The target is heat shock protein Hsp15 from Geminicoccaceae.

Target sequence: MNASELRLDKWLWHARFARSRDKAAALIQERKVRINGQLATKLHHRLRLGDVVVLNDPSAIRVMRVRGLGLRRGSATDAVELYETLAVETA

Starting minibinder: MNEEEIEEELKMLIFAAAAIIEMIKELLEKGKDDDESYKKQLKKLIRLLKQVLKLIEELEEEMEEEQ

In silico complex, binder last:
Amino acid sequence: MNASELRLDKWLWHARFARSRDKAAALIQERKVRINGQLATKLHHRLRLGDVVVLNDPSAIRVMRVRGLGLRRGSATDAVELYETLAVETA
Amino acid sequence: MNEEEIEEELKMLIFAAAAIIEMIKELLEKGKDDDESYKKQLKKLIRLLKQVLKLIEELEEEMEEEQ
């Protein structure tokens, strides 16, 4: 049973795929994020452990499994612990 | 991994493959803006799909070993 959830925009910020909450919102609004196969359209989408995120970023297209949600935006070392990269193609 | 964990991971990888296929469909529907940019993006998405399909294949092999 996974009771932990986090807003998608906050998770993107915690995981350091965005430098600010506004930049995280832009990724979602620009159709750059898919969760469990579906396009994410809401900033407050509730992301859960084990979800699969596909992120289409200018630097890389990443397929990731959510491994953690983070209590806060931590260091870069903390951020990499929040996901497992399953596949990636760099620009 | 046990059988339950393998089945859950397969489901998630299938979701990822579906997402990549939708991205490819969107690229094809939008059409070419620049021939080289289009080919480059399409090639990247196809390679990403191949990576995910390989992971699916590996899990199928693991599932057979759990007999």
């Amino acid at each position: 049973m996974n009771a932990s959830e986090l807003r998608l925009d906050k998770w993107l910020w915690h995981a350091r795929f965005a430098r600010s909450r506004d930049k995280a919102a832009a990724l979602i609004q620009e159709r750059k994020v898919r969760i469990n196969g579906q396009l994410a359209t809401k900033l407050h989408h509730r992301l859960r452990l084990g979800d699969v995120v596909v992120l289409n970023d200018p630097s890389a297209i990443r397929v990731m499994r959510v491994r953690g949600l983070g209590l806060r935006r931590g260091s870069a070392t903390d951020a990499v612990e929040l996901y497992e990269t399953l596949a990636v193609e760099t620009a | 991994m046990n059988e339950e964990e393998i089945e859950e991971e397969l489901k998630m990888l299938i979701f990822a493959a579906a997402a990549i296929i939708e991205m490819i469909k969107e690229l094809l529907e939008k059409g070419k803006d620049d021939d080289e940019s289009y080919k480059k993006q399409l090639k990247k998405l196809i390679r990403l799909l191949k990576q995910v399909l390989k992971l699916i294949e590996e899990l199928e092999e693991e599932m057979e070993e759990e007999q």

Every structure and binding outcome here is a computational prediction, not a measurement.

Does Q51->L reduce the binder's affinity for the target?

Yes, predicted affinity falls, and the starting design remains the current lead. Q51, in the binder's second helix, lies against target A87 and hydrogen-bonds to E89 and the V88 backbone. The mutant cannot be placed reliably, perhaps because leucine's side chain forms no hydrogen bonds.

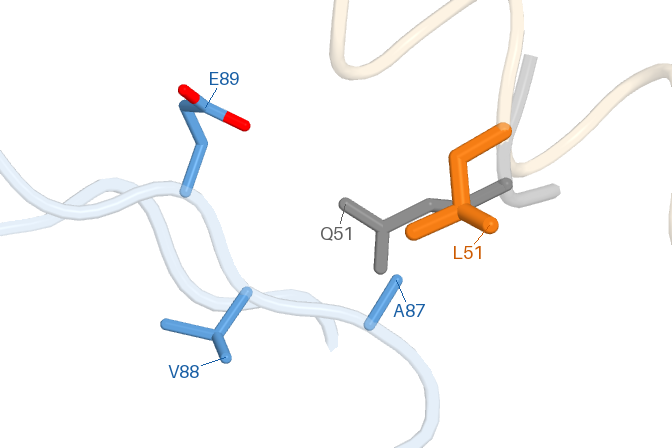
Q51->L beside target A87, V88 and E89, with the old side chain gray, the new one orange and target residues blue. In every panel, a dashed line is a polar contact in that particular model; the description keeps to bonds found in a majority of the models.

Is L13->K + A19->E deleterious to binding?

Yes, it is predicted to be severely deleterious, and both changes are dropped. In the first helix, L13 grazes target L86, while A19 nestles against target R34, G37 and V54. No dependable binding arrangement emerges. Glutamate may be too large and charged for alanine's spot, but either change could be responsible.

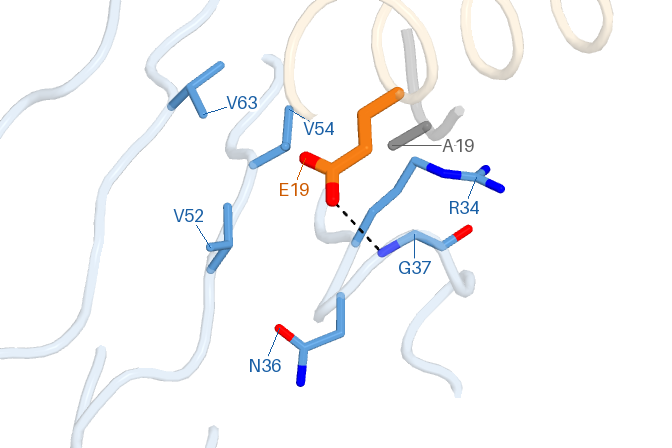
A19->E among target R34, G37, V52 and V54.

How does the F15->L + R47->K mutant bind compared with the current lead?

It is predicted to bind about equally well and is not kept. Leucine preserves the first helix's contact with target N36. On the second helix, lysine still touches target E89 but lacks arginine's salt bridge. The two effects could be small or could cancel.

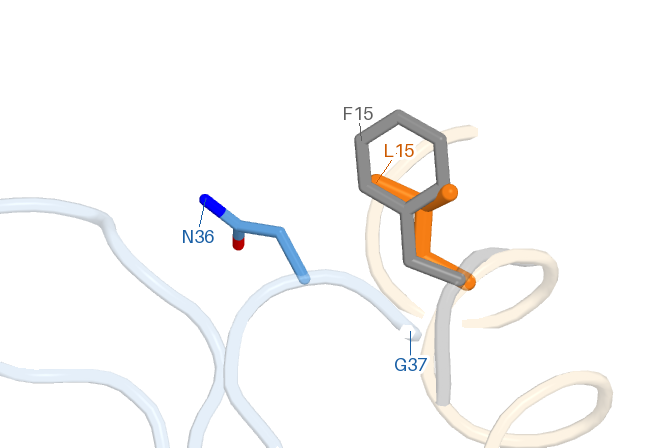
F15->L beside target N36 and G37.

Might the L13->V mutant be expected to bind more poorly?

No, similar binding is expected, and L13 stays. The shorter valine gives up a glancing contact with target L86, which apparently contributes little.

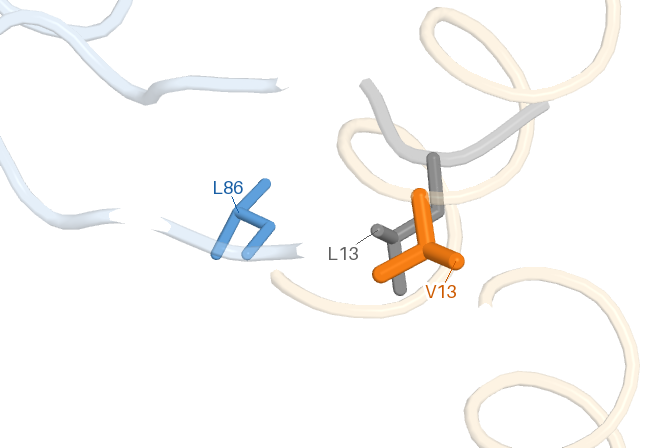
L13->V near target L86.

Consider R47->Y. Does it raise, lower or preserve binding?

It lowers predicted binding, so R47 stays. Arginine rests against target E89 and pairs with its negative charge. Uncharged tyrosine cannot form that salt bridge, and the mutant's placement is uncertain. Since the lysine-bearing mutant tolerates losing the bridge, positive charge or flexibility may matter more than the bridge itself.

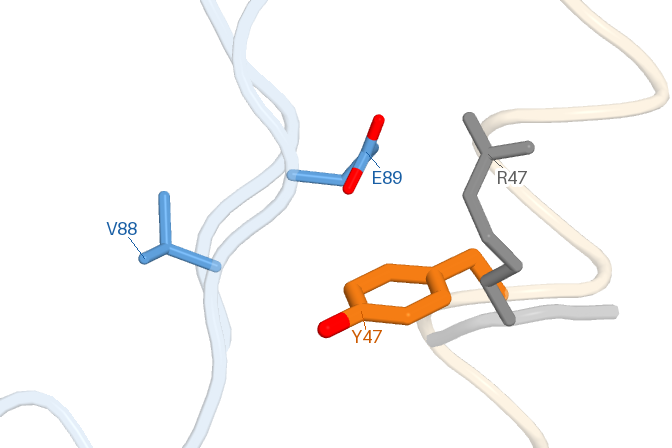
R47->Y beside target V88 and E89.

Does I20->T reduce affinity?

Yes, computed affinity drops, and the change is discarded. I20, in the first helix, only brushes target V63, and the mutant has no reliable docked structure. So light a contact does not explain the loss, though polar threonine may suit these hydrophobic surroundings poorly.

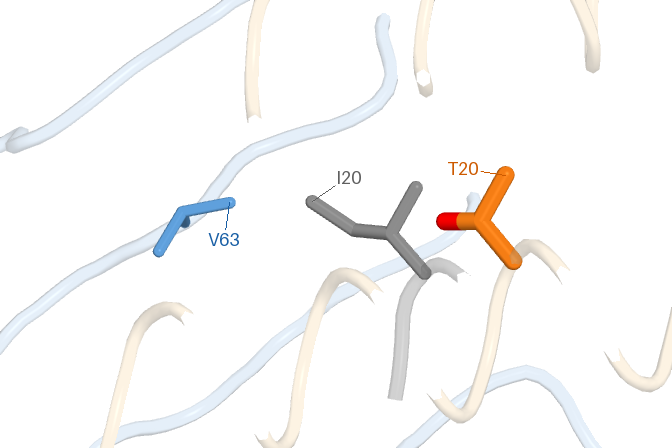
I20->T near target V63, with the mutant overlaid on the earlier design's pose.

Is A16->T deleterious to binding?

No, it is predicted to be roughly neutral, and A16 stays. This first-helix alanine skims target V52, V54 and V63. Threonine sits more firmly against V52 and V63, but binder F15 loses its contact with target N36, possibly offsetting the gain.

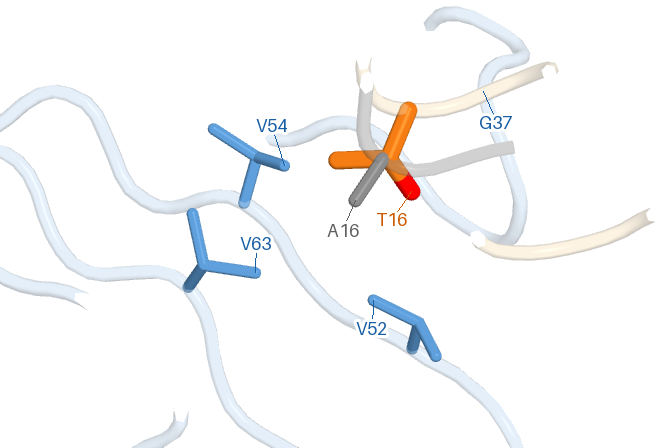
A16->T facing target V52, V54 and V63.

How does the E26->K mutant compare with the current lead?

It is predicted to bind more weakly and is set aside. E26, in the first helix, forms salt bridges with target R31 and R34. The mutant has no trustworthy placement, but a positive lysine would plausibly repel both arginines.

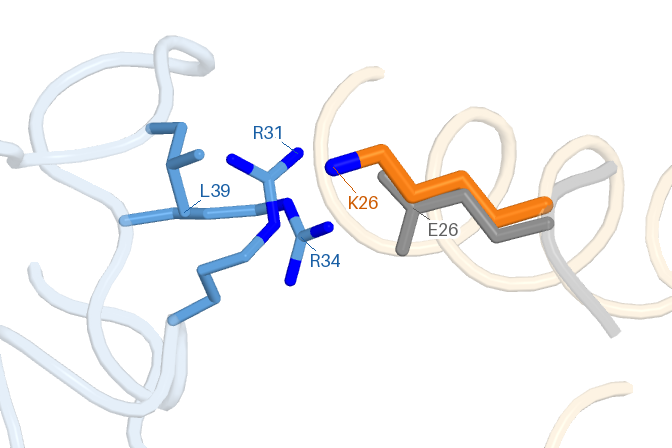
E26->K beside target R31, R34 and L39.

Might F15->P be expected to weaken binding?

No, modelled binding is similar, and F15 stays. Proline keeps phenylalanine's contact with target N36, and binder K44 gains one with target A91. The aromatic ring seems dispensable, although proline generally risks distorting a helix.

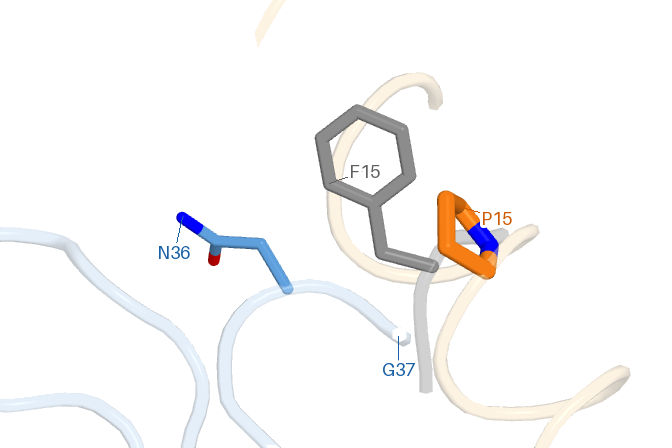
F15->P next to target N36 and G37.

Consider M12->D. Does it raise, lower or preserve binding?

It raises predicted binding, and this mutant becomes the current lead. In the first helix, aspartate retains methionine's contact with target V52 and adds a salt bridge to target R65, already a partner of binder E9. The extra charge pairing probably explains the gain.

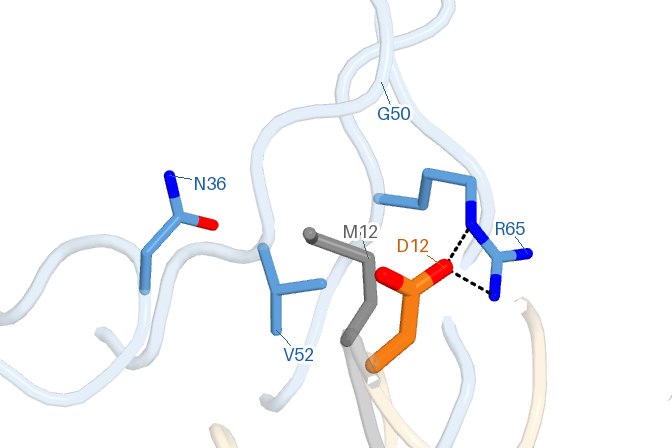
M12->D beside target V52 and R65.

Does A19->G + K44->M reduce affinity?

No, predicted affinity rises, and both changes carry forward. Glycine loses alanine's contact with target V54 and only grazes R34 and G37. In the second helix, methionine keeps lysine's contact with target I61 and also reaches E89 and A91, while binder K40 now meets A91 too. Broader nonpolar packing may help, but neither change is tested alone.

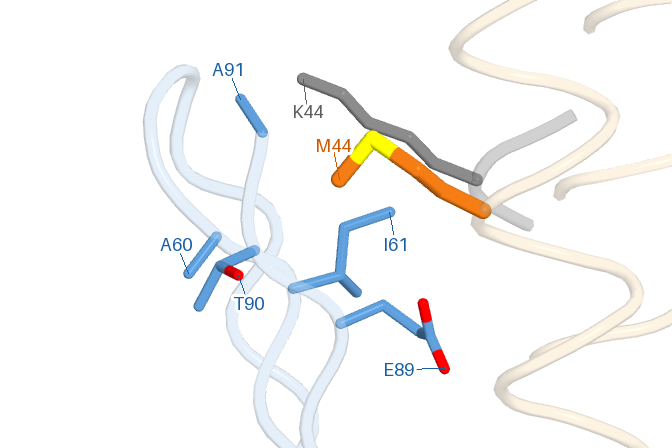
K44->M among target I61, E89, T90 and A91.

Is F15->L, applied alone to the current lead, deleterious?

No, it is predicted to be advantageous and is adopted. Leucine touches target N36 as phenylalanine does. Binder G19 gains a backbone hydrogen bond to target R34, while binder E9 loses its packing against target R65. The smaller side chain may let the helix settle differently. The earlier neutral result could reflect either the accompanying R47->K or the older background.

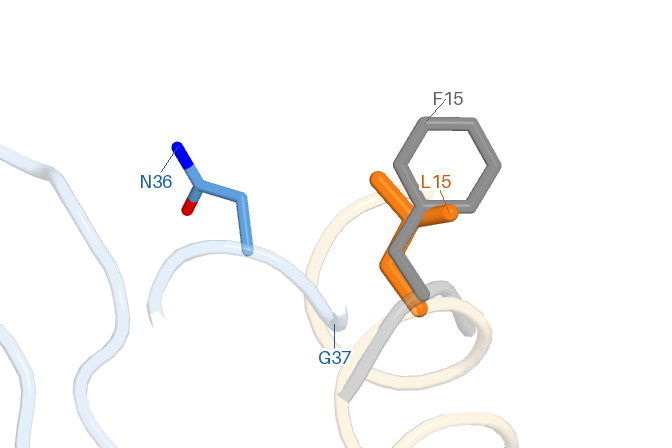
F15->L near target N36 and G37.

How does the E26->L + L45->N mutant bind compared with the current lead?

It is predicted to bind far more weakly and is rejected. L26 makes no lasting contact, forfeiting the salt bridges to target R31 and R34. In the second helix, L45 rests on target I61, whereas polar asparagine merely brushes I61 and N56. Binder M23 also loses target R34 and V54, though binder M44 gains target A60. Lost charge pairing and lost hydrophobic packing may both contribute.

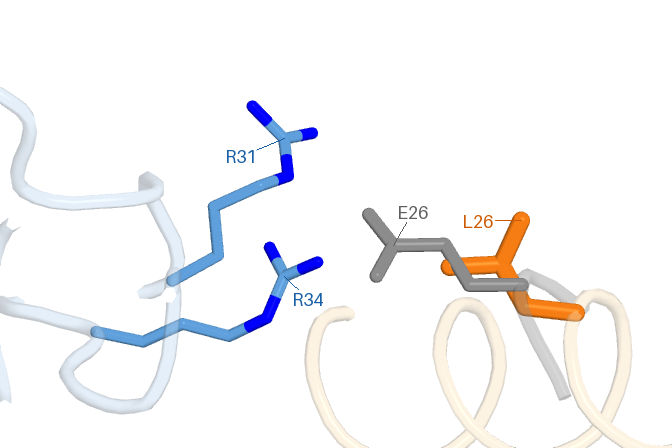
E26->L facing target R31 and R34.

Might the D12->W + L13->F mutant be expected to bind more poorly?

Yes, much poorer binding is expected, and neither change is kept. Tryptophan lies against target N36 and V52 but sacrifices aspartate's salt bridge to R65. Phenylalanine engages target L86 more fully than leucine does. The lost charge, or the bulk of two neighboring aromatics, may outweigh the added packing.

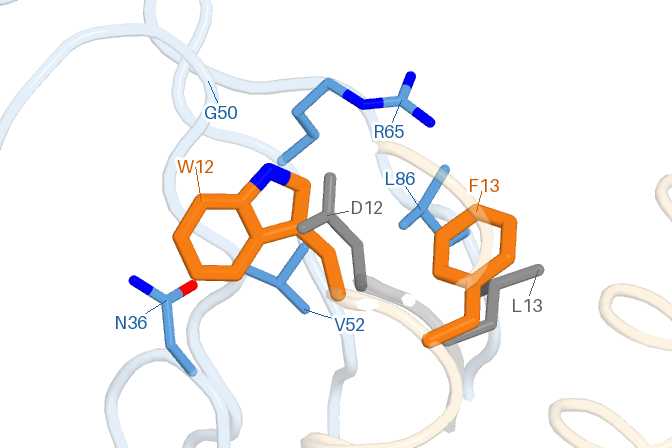
D12->W + L13->F among target N36, V52, R65 and L86.

Consider A16->G. Does it raise, lower or preserve binding?

It raises computed binding and joins the current lead. Alanine lightly touches target V52 and V63, and glycine skims these and V54. Nearby, binder L13, L15 and I20 gain packing against target L86, V52 and V63, respectively. In exchange, binder G19 loses its hydrogen bond to target R34, and binder Q51 and L55 lose packing against target A87 and L86. Removing the methyl group may let the first helix sit closer.

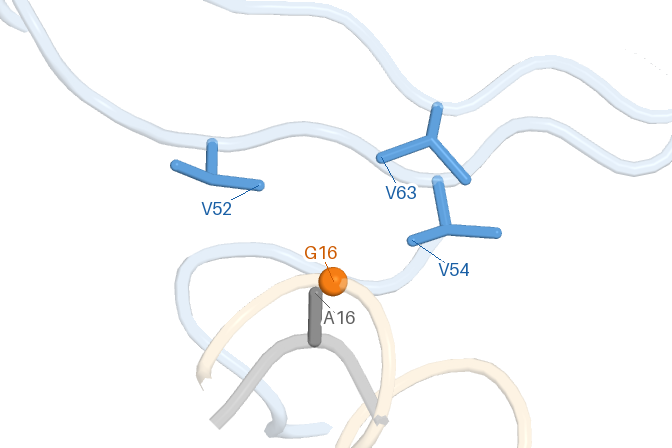
A16->G over target V52, V54 and V63.

Does K30->R reduce affinity?

No, predicted affinity is about the same, and K30 stays. Neither side chain makes sustained target contact from this first-helix position, and the charge is unchanged.

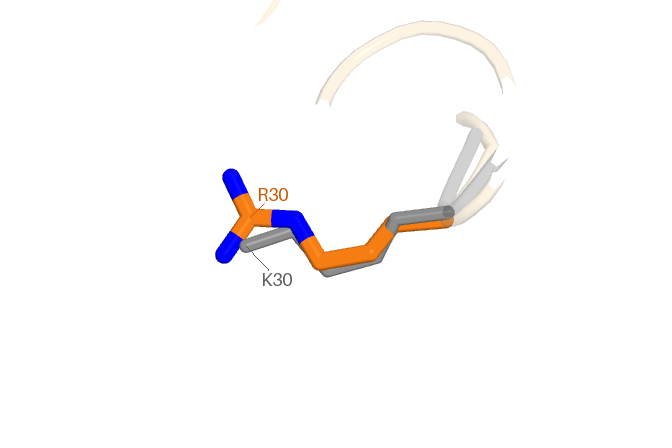
K30->R, with no target residue close enough to draw.

Which design is best overall?

It carries M12->D + F15->L + A16->G + A19->G + K44->M. Its interface is modelled with confidence, and it is predicted to bind far better than the start.

Final sequence: MNEEEIEEELKDLILGAAGIIEMIKELLEKGKDDDESYKKQLKMLIRLLKQVLKLIEELEEEMEEEQ

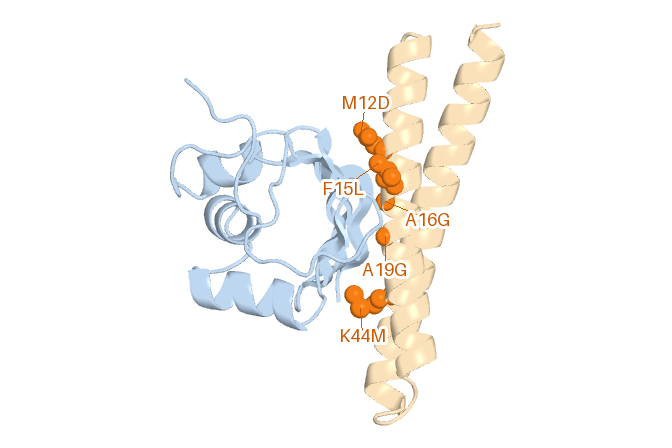
The final complex, with the target pale blue, the binder pale orange and side chains that differ from the start as orange spheres.

What does this target want from a binder?

The predictions favor acidic side chains at both ends of the first helix's binding face: E9 and D12 for target R65, and E26 for target R31 and R34. Between them, they favor glycine at 16 and, with less certainty, at 19. Around these, the nonpolar L13, L15, I20 and M23 cover the target's strands at L86, V52, V63 and V54.

On the second helix, they favor hydrophobic M44, L45 and L48 around target I61, a positive residue at 47 beside target E89, and Q51 to hydrogen-bond with E89 and the target's V88 backbone.

They disfavor lysine at binder position 26, threonine at 20, tyrosine at 47 and leucine at 51. The largest predicted losses come from paired changes that put charges at 13 and 19, or that remove the acid at 12 or 26 while altering another contact.